Target, the CheY chemotaxis protein or a CheY-like receiver (REC) domain from Alphaproteobacteria: MTVSKTEVELIGRRVLVVEDEFFIADDLAEALRGAGAEVIGPVPTRERALDMVAGTGMIDFAVLDINLGGEAGYAVAEALSERGVPFVIATGYARGALPPRFRDVPHWEKPLDADVLVSVLSSLVART

Starting antibody Fv, numbered sequentially along each chain: VH: QVQLVQSGAEVKKPGSSVKVSCKASGGSFSNLIISWVRQAPGQGLEYLGYIRFRLDTTRYNQKFKGRVTITADKSTSTAYMELSSLRSEDTAVYYCARRLYDARTNSSRFYWGQGTMVTVSS VL: DVVMTQSPLSLPVTLGQPASISCRSSQSLEDDAGNANLYWFQQRPGQSPRRLIYKTSNRASGVPDRFSGSGSGTDFTLKISRVEAEDVGVYYCMQSVIGPGTFGQGTKLEIK

A model of the two together, with the target as the first chain:
């Protein structure tokens, strides 16, 4: 008999947040910190996010809640993939709008519920 | 359905402090965020800061750091903004606004209080 | 700190004619995607501000289609295609990308 404990807090995890709306970024950061995570950023632009991905040591996960502006909007996702950093994409578009190279990446149609996001990330951490 | 009601007008002397209240009613309070904005006569809108009730966390416009204190009373769903060391240029209408995330547009909506006139006169 | 600069500060317009208001940011608000979190607010005399435009170019619910927004990077514009008497008031841009919001100085629109 095993006791199932399917939710794990984000204690000790470092999570990058990329979000172009300051108030939403602050909401996400507060939710992640409440779950014990260290928040990297939040950063509001592609260029700042790319600098962060290039210059930061350990990144356990990333949340990309940034408006997609064609191929330029995917540069951060590509940089994370190249580093092997797991990430989720939050978008106002249906999953089918993503390039094929990102369709296996977890993504959410907005609205993004911060508590659901924390739960999902906690589950992913528990499996590693 | 969301309503913000502010305290009444105040007349203050230079060097004193003022504390304006903002009571939220209607809608969900699970993630209540109250922002403060002021408008001097004939001037534009100027952001002061905000408070997140759930975590009692604040963020201030750097221009007002050290003179503005924003607090909340969760039991009454009321935010307070206190401005110290008042000067004549602090004469303004002070607004609170409830900030709501609109996930469909990835943007914020604002529901404004009626405003509180604060006059600083010698 | 981000500074938002509006031009003109006073805008007298003949009824039925177009109006255009410029807003410039001291720092880039995005990488030329054209959808920065840049708002336009309308404040009619004696009233609280009302949101007109969000994310640079999207009209808020209930805003007439004579209002339009555009811009990217540091330069943003609000246009009114045909000014009506009810459009009298002060118009503000506000950025919500870098820090907790920054307003422009306002543009007072009047019917001449």
């Amino acid at each position: 008999m095993t006791v199932s404990k399917t939710e794990v807090e984000l204690i000790g995890r470092r999570v990058l947040v990329v979000e172009d709306e300051f108030f939403i970024a602050d909401d996400l950061a507060e939710a992640l910190r409440g779950a014990g995570a260290e928040v990297i950023g939040p950063v509001p632009t592609r260029e700042r996010a790319l600098d962060m991905v290039a210059g930061t040591g350990m990144i356990d996960f990333a949340v990309l809640d940034i408006n997609l502006g064609g191929e330029a909007g995917y540069a951060v996702a590509e940089a994370l993939s190249e580093r092997g950093v797991p990430f989720v994409i939050a978008t106002g578009y249906a999953r089918g709008a993503l390039p094929p190279r990102f369709r296996d990446v977890p993504h959410w149609e907005k609205p993004l519920d911060a508590d659901v996001l924390v739960s999902v990330l906690s589950s992913l951490v528990a499996r590693t | 359905q969301v309503q913000l009601v502010q305290s009444g007008a105040e007349v203050k002397k230079p060097g004193s402090s003022v504390k304006v209240s903002c009571k939220a009613s209607g809608g969900s309070f699970s993630n209540l965020i109250i922002s403060w904005v002021r408008q001097a006569p004939g001037q534009g809108l100027e952001y002061l800061g905000y408070i997140r009730f759930r975590l009692d966390t604040t963020r201030y416009n750097q221009k007002f750091k050290g003179r503005v204190t924003i607090t909340a009373d969760k039991s009454t769903s009321t935010a307070y903004m206190e401005l110290s060391s008042l000067r004549s240029e602090d004469t303004a209408v002070y607004y609170c606004a409830r900030r709501l995330y609109d996930a469909r547009t990835n943007s914020s909506r604002f529901y404004w209080g009626q405003g509180t006139m604060v006059t600083v006169s010698s | 700190d981000v500074v938002m600069t509006q031009s003109p500060l006073s805008l007298p317009v003949t009824l039925g004619q177009p109006a255009s208001i410029s807003c410039r940011s001291s720092q880039s608000l995005e990488d030329d995607a054209g959808n920065a979190n840049l708002y336009w607010f309308q404040q009619r005399p004696g009233q609280s501000p009302r949101r007109l435009i969000y994310k640079t170019s999207n009209r808020a619910s209930g805003v007439p289609d004579r209002f339009s927004g555009s811009g990217s990077g540091t330069d943003f514009t609000l246009k009114i295609s045909r000014v009506e008497a009810e459009d009298v008031g002060v118009y503000y841009c506000m950025q919500s990308v870098i820090g907790p919001g920054t307003f422009g100085q306002g543009t007072k629109l009047e019917i001449k």

Nothing here comes from a measurement; every structure and outcome is a computed prediction.

## Light-chain A33D

Which bin does light-chain A33D fall into: stronger predicted binding, weaker, or no change?

Result: Stronger. Light-chain Ala33 has no steady contact with the target, whereas aspartate forms a salt bridge with target Arg46. Heavy-chain Tyr101 also gains a hydrogen bond to target Lys110. The benefit likely comes from giving an idle position a complementary charge. A33D joins the baseline.

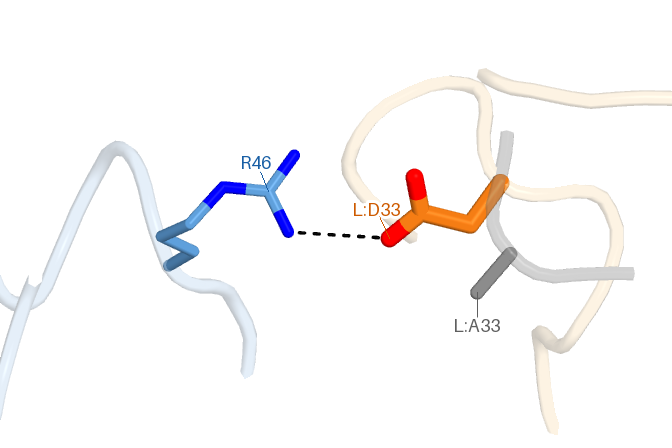
Light-chain A33D beside target Arg46, with the old side chain in gray, the new one in orange and the target in blue. Only one of the repeated predictions is pictured each time, with dashes for its possible hydrogen bonds; the text counts only contacts that most of the models share.

## Heavy-chain R52Y

With heavy-chain R52Y, would you expect a stronger or weaker binder?

Result: Weaker, in the prediction. Tyrosine keeps arginine's hydrogen bond to the target's Phe23 backbone and its contact with Asp27, but trades the salt bridge to Asp26 for a neutral hydrogen bond. This acidic stretch of helix seems to prefer a positive partner, so arginine stays.

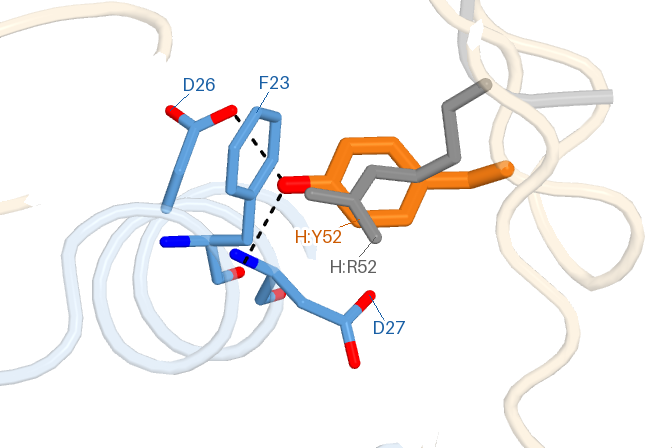
Heavy-chain R52Y with target Phe23, Asp26 and Asp27.

## Heavy-chain R59A

Which word fits the predicted binding of the heavy-chain R59A mutant: stronger or weaker?

Result: Neither; about equal. Alanine gives up a salt bridge to target Asp26 and makes no lasting contact in return. That bridge may be dispensable because heavy-chain Arg52 already pairs with the same aspartate. The baseline is unchanged.

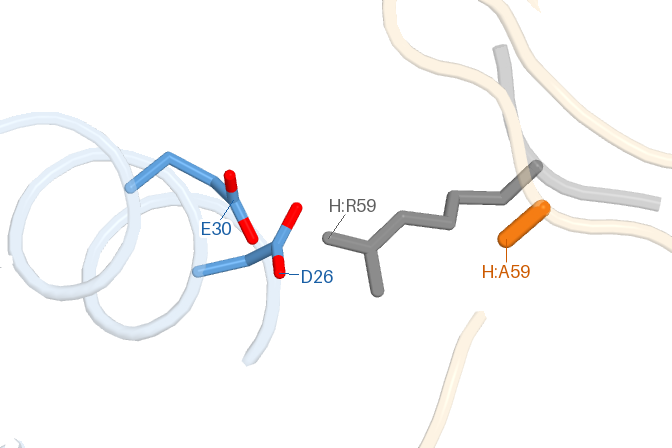
Heavy-chain R59A with target Asp26 and Glu30.

## Heavy-chain A103W

Is the heavy-chain A103W mutant modelled as a stronger binder than the baseline, or a weaker one?

Result: Neither; it is predicted to bind equivalently. Alanine already rests against target Lys110, and tryptophan extends that contact to Pro111 in the same loop. The extra reach brings no clear benefit, and alanine stays.

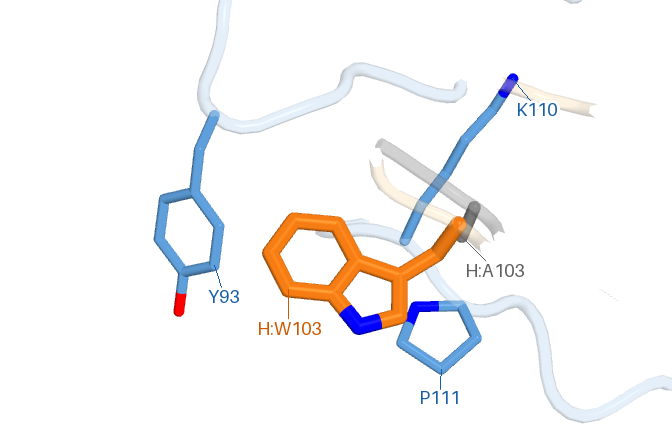
Heavy-chain A103W with target Tyr93, Lys110 and Pro111.

## Light-chain E30Y

Does light-chain E30Y impair predicted binding?

Result: Yes, it does. Glutamate only grazes target Thr45, while tyrosine lies against Pro44, Thr45 and Arg48 and hydrogen-bonds to that arginine. Meanwhile, contacts with target Thr45 and the Arg46 backbone pass from light-chain Asp31 to its neighbour Asp32. This rearrangement, or the loss of negative charge near the target's arginines, may outweigh the added packing. The mutation is dropped.

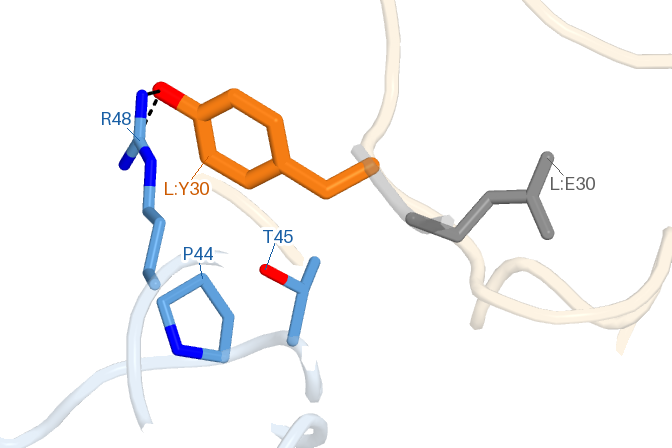
Light-chain E30Y with target Pro44, Thr45 and Arg48.

## Heavy-chain R99W

Where would you file heavy-chain R99W: stronger predicted binder, weaker, or no change?

Result: A stronger predicted binder. Arginine forms a salt bridge with target Glu21 and touches Phe23. Tryptophan hydrogen-bonds to Glu21 instead and covers both Phe23 and Ile24, so its broad ring probably suits this hydrophobic patch better.

Nearby, heavy-chain Phe110 now meets target Phe23, and light-chain Asn37 hydrogen-bonds to target Glu21. Target Lys110 loses its hydrogen bond with heavy-chain Tyr101 and its contact with heavy-chain Ala103, and light-chain Lys55 lets go of target Asp20. R99W joins the baseline.

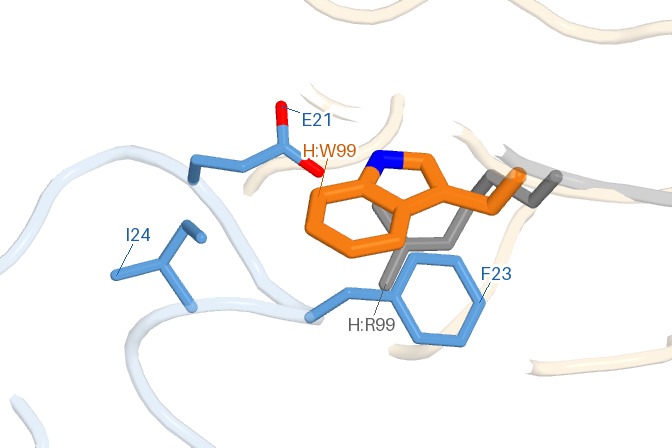
Heavy-chain R99W with target Glu21, Phe23 and Ile24.

## Heavy-chain R54K

If heavy-chain R54K is made, would you predict a stronger or weaker binder?

Result: Neither; comparable to before. The salt bridge moves from target Asp27 to Asp113. With several acidic partners within reach, either positive side chain appears to serve. The baseline keeps arginine.

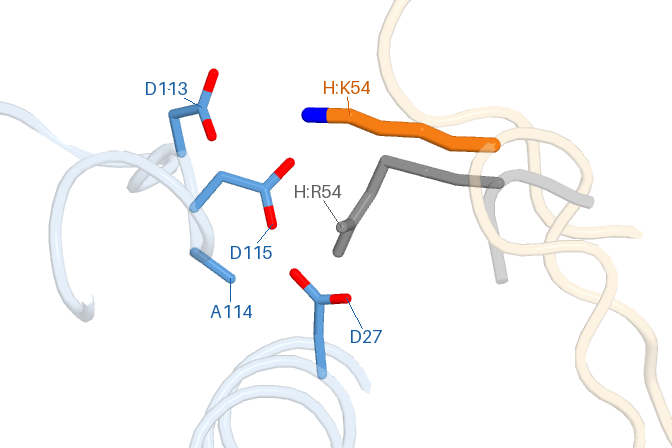
Heavy-chain R54K with target Asp27, Asp113, Ala114 and Asp115.

## Heavy-chain T57F

Stronger or weaker: which describes the computed binding of heavy-chain T57F?

Result: Neither; about equal. Threonine only brushes target Glu30, and phenylalanine makes fuller contact. A nonpolar ring presumably has little to offer a charged glutamate, and the mutation is not kept.

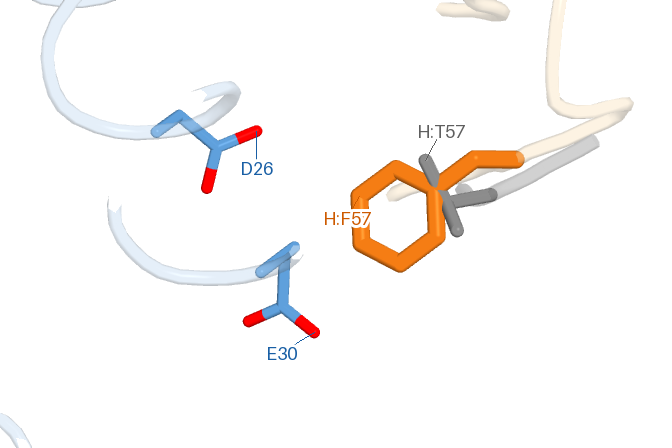
Heavy-chain T57F with target Asp26 and Glu30.

## Heavy-chain F110M

Compared with the baseline, is heavy-chain F110M a stronger or a weaker predicted binder?

Result: A weaker one. Phenylalanine sits against target Phe23, a contact that methionine fails to hold. Heavy-chain Trp99 also loses touch with target Ile24, suggesting that the rigid ring supports this hydrophobic cluster better than a flexible chain does. Phenylalanine stays.

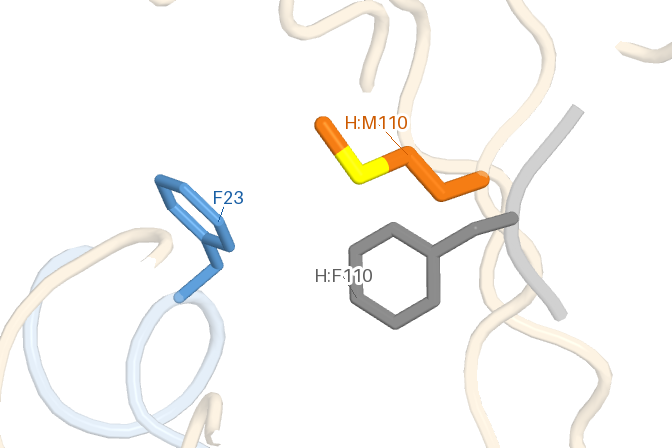
Heavy-chain F110M with target Phe23.

## Heavy-chain W99V

Is heavy-chain W99V expected to impair binding?

Result: Yes, predicted binding is impaired. Valine still touches target Phe23, but loses the Ile24 contact and the hydrogen bond to Glu21. Heavy-chain Ala103 regains target Lys110 and light-chain Lys55 regains target Asp20, without making up the difference. Hydrophobicity alone seems insufficient here, and tryptophan stays.

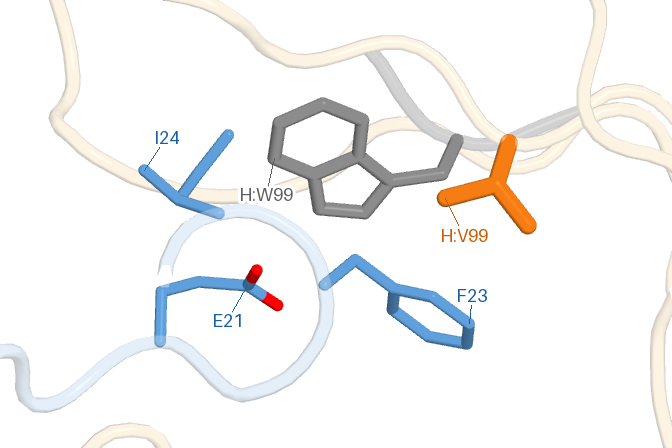
Heavy-chain W99V with target Glu21, Phe23 and Ile24.

## Heavy-chain W99T

How does heavy-chain W99T sort: stronger modelled binding, weaker, or no change?

Result: Weaker. Despite its hydroxyl, threonine keeps only the contact with target Phe23. The same neighbouring contacts return as with valine, and heavy-chain Asn106 gains a hydrogen bond to target Asp20, while light-chain Asn37 loses its bond to target Glu21.

Tryptophan remains in the baseline. Its edge over arginine, valine and threonine plausibly comes from a ring wide enough to span target Phe23 and Ile24.

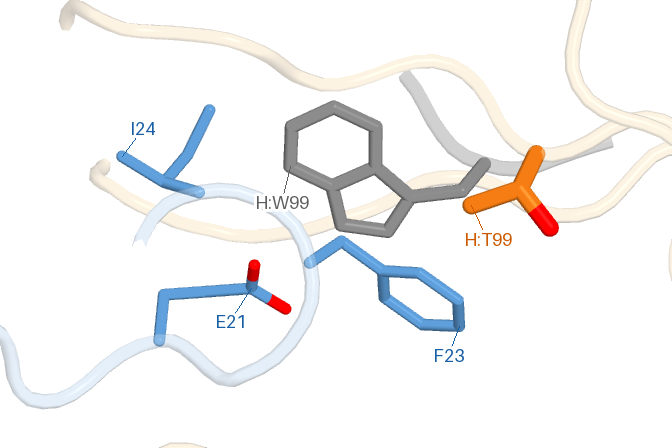
Heavy-chain W99T with target Glu21, Phe23 and Ile24.

## Heavy-chain I33E

Would you expect heavy-chain I33E to give a stronger or weaker binder?

Result: Far weaker, by prediction. Isoleucine nestles against target Phe23, which glutamate hardly touches. Heavy-chain Arg59 also loses target Asp26, and light-chain Asp31 loses contacts with target Thr45 and the Arg46 backbone. Gains elsewhere, including a salt bridge from light-chain Glu30 to target Arg48, do not compensate.

The likely problem is a negative charge placed against a hydrophobic ring on an already acidic helix. Isoleucine stays.

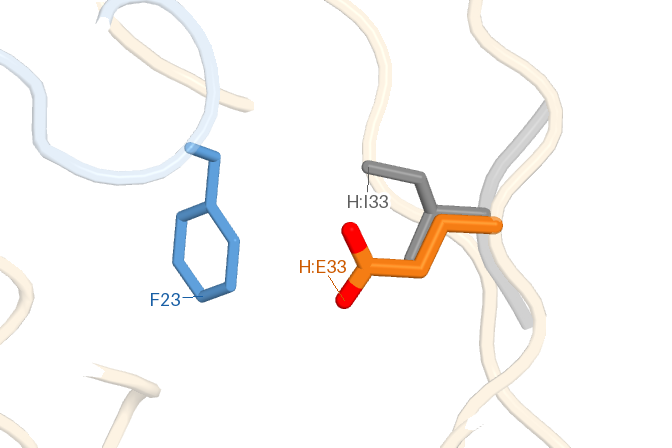
Heavy-chain I33E with target Phe23, the old binder laid onto the new pose.

## Heavy-chain Y50H

Which is the word for the heavy-chain Y50H mutant's predicted binding: stronger or weaker?

Result: Neither; about equal. Histidine preserves tyrosine's contacts with target Phe22 and Phe23 but drops the hydrogen bond to Asp26, while heavy-chain Arg59 picks up target Phe22. Ring packing may matter more here than the hydroxyl. The baseline keeps tyrosine.

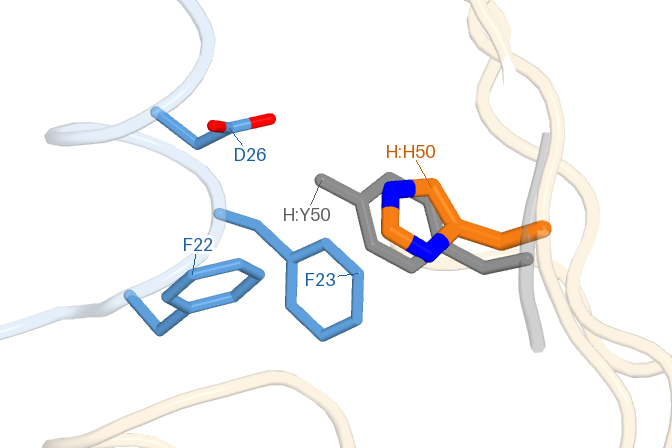
Heavy-chain Y50H with target Phe22, Phe23 and Asp26.

## Heavy-chain L55R

Which better describes heavy-chain L55R: a stronger predicted binder than the baseline, or a weaker one?

Result: A stronger one. Leucine merely skims target Glu30. Arginine lies along the target's Glu30 and Ala31 and forms salt bridges with Asp27 and Asp115, so its length and charge both seem to suit this acidic surface. Heavy-chain Arg54 switches from target Asp27 to Asp113, and heavy-chain Phe110 slips away from target Phe23. L55R joins the baseline.

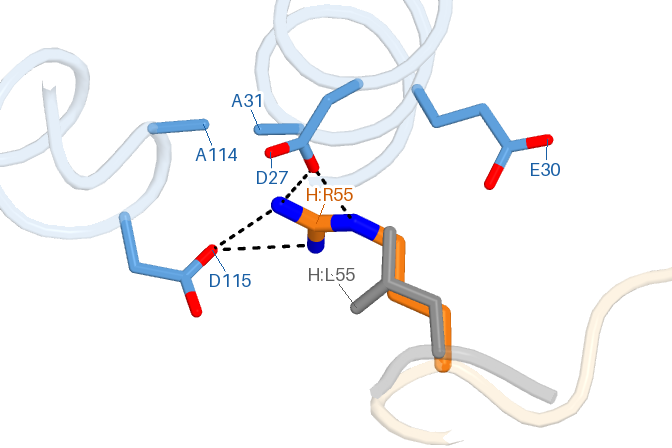
Heavy-chain L55R with target Asp27, Glu30, Ala31, Ala114 and Asp115.

## Light-chain Q27E

Does light-chain Q27E harm computed binding?

Result: No, it is left intact. Glutamine scarcely reaches target Arg48, while glutamate forms a salt bridge with it. The new contact yields no clear gain, perhaps because water competes for both charges. The mutation is not carried forward.

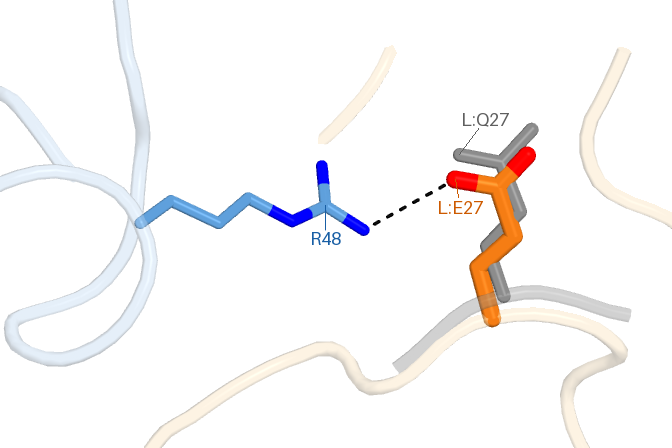
Light-chain Q27E with target Arg48.

## Heavy-chain R55F

Which bin suits heavy-chain R55F: stronger predicted binding, weaker, or no change?

Result: Weaker. Phenylalanine retains only the contact with target Ala31, giving up Glu30 and the salt bridges to Asp27 and Asp115. Heavy-chain Arg59 also loses its bridge to target Asp26. Both leucine and phenylalanine trail arginine, which points to charge as the useful feature here. Arginine stays.

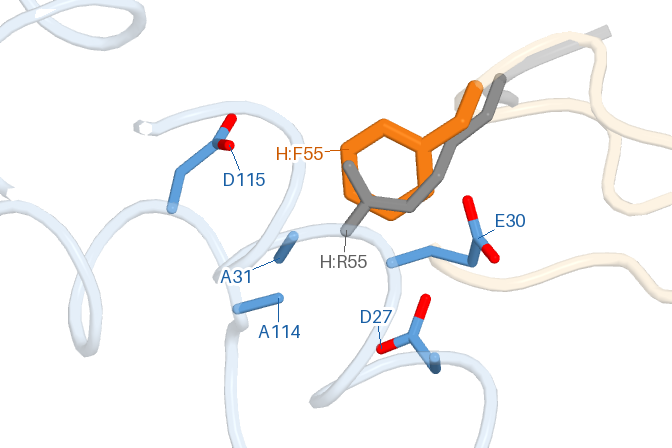
Heavy-chain R55F with target Asp27, Glu30, Ala31, Ala114 and Asp115.

## What this target wants

The best design combines light-chain A33D with heavy-chain R99W and L55R. It is predicted to be a far better binder than the start, and its interface is modelled with confidence.

Final sequence: VH: QVQLVQSGAEVKKPGSSVKVSCKASGGSFSNLIISWVRQAPGQGLEYLGYIRFRRDTTRYNQKFKGRVTITADKSTSTAYMELSSLRSEDTAVYYCARWLYDARTNSSRFYWGQGTMVTVSS VL: DVVMTQSPLSLPVTLGQPASISCRSSQSLEDDDGNANLYWFQQRPGQSPRRLIYKTSNRASGVPDRFSGSGSGTDFTLKISRVEAEDVGVYYCMQSVIGPGTFGQGTKLEIK

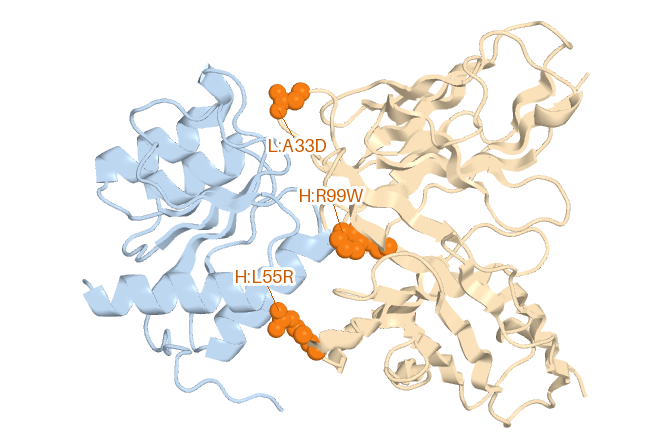
The final complex, with the target in pale blue, the binder in pale orange and the mutated side chains as orange spheres.

The predictions favor a hydrophobic cover over target Phe22, Phe23 and Ile24. On the heavy chain, that means tryptophan at 99, nonpolar isoleucine at 33 and a ring at 50, helped by light-chain Pro100. Phenylalanine is preferred to methionine at heavy-chain 110, although its direct contact is absent from the final model.

Around that patch, they favor complementary charge. Heavy-chain Arg52 and Arg55 engage the target's Asp26, Asp27 and Asp115, while heavy-chain 54 accepts arginine or lysine. Light-chain Asp33 answers the target's positive Arg46.

Above all, the predictions argue against glutamate at heavy-chain 33. They also disfavor small side chains at heavy-chain 99, neutral aromatics at heavy-chain 52 or 55, and tyrosine at light-chain 30. Extra contact alone is not enough: bigger side chains at heavy-chain 57 or 103, or a new salt bridge from light-chain 27, leave predicted binding about the same.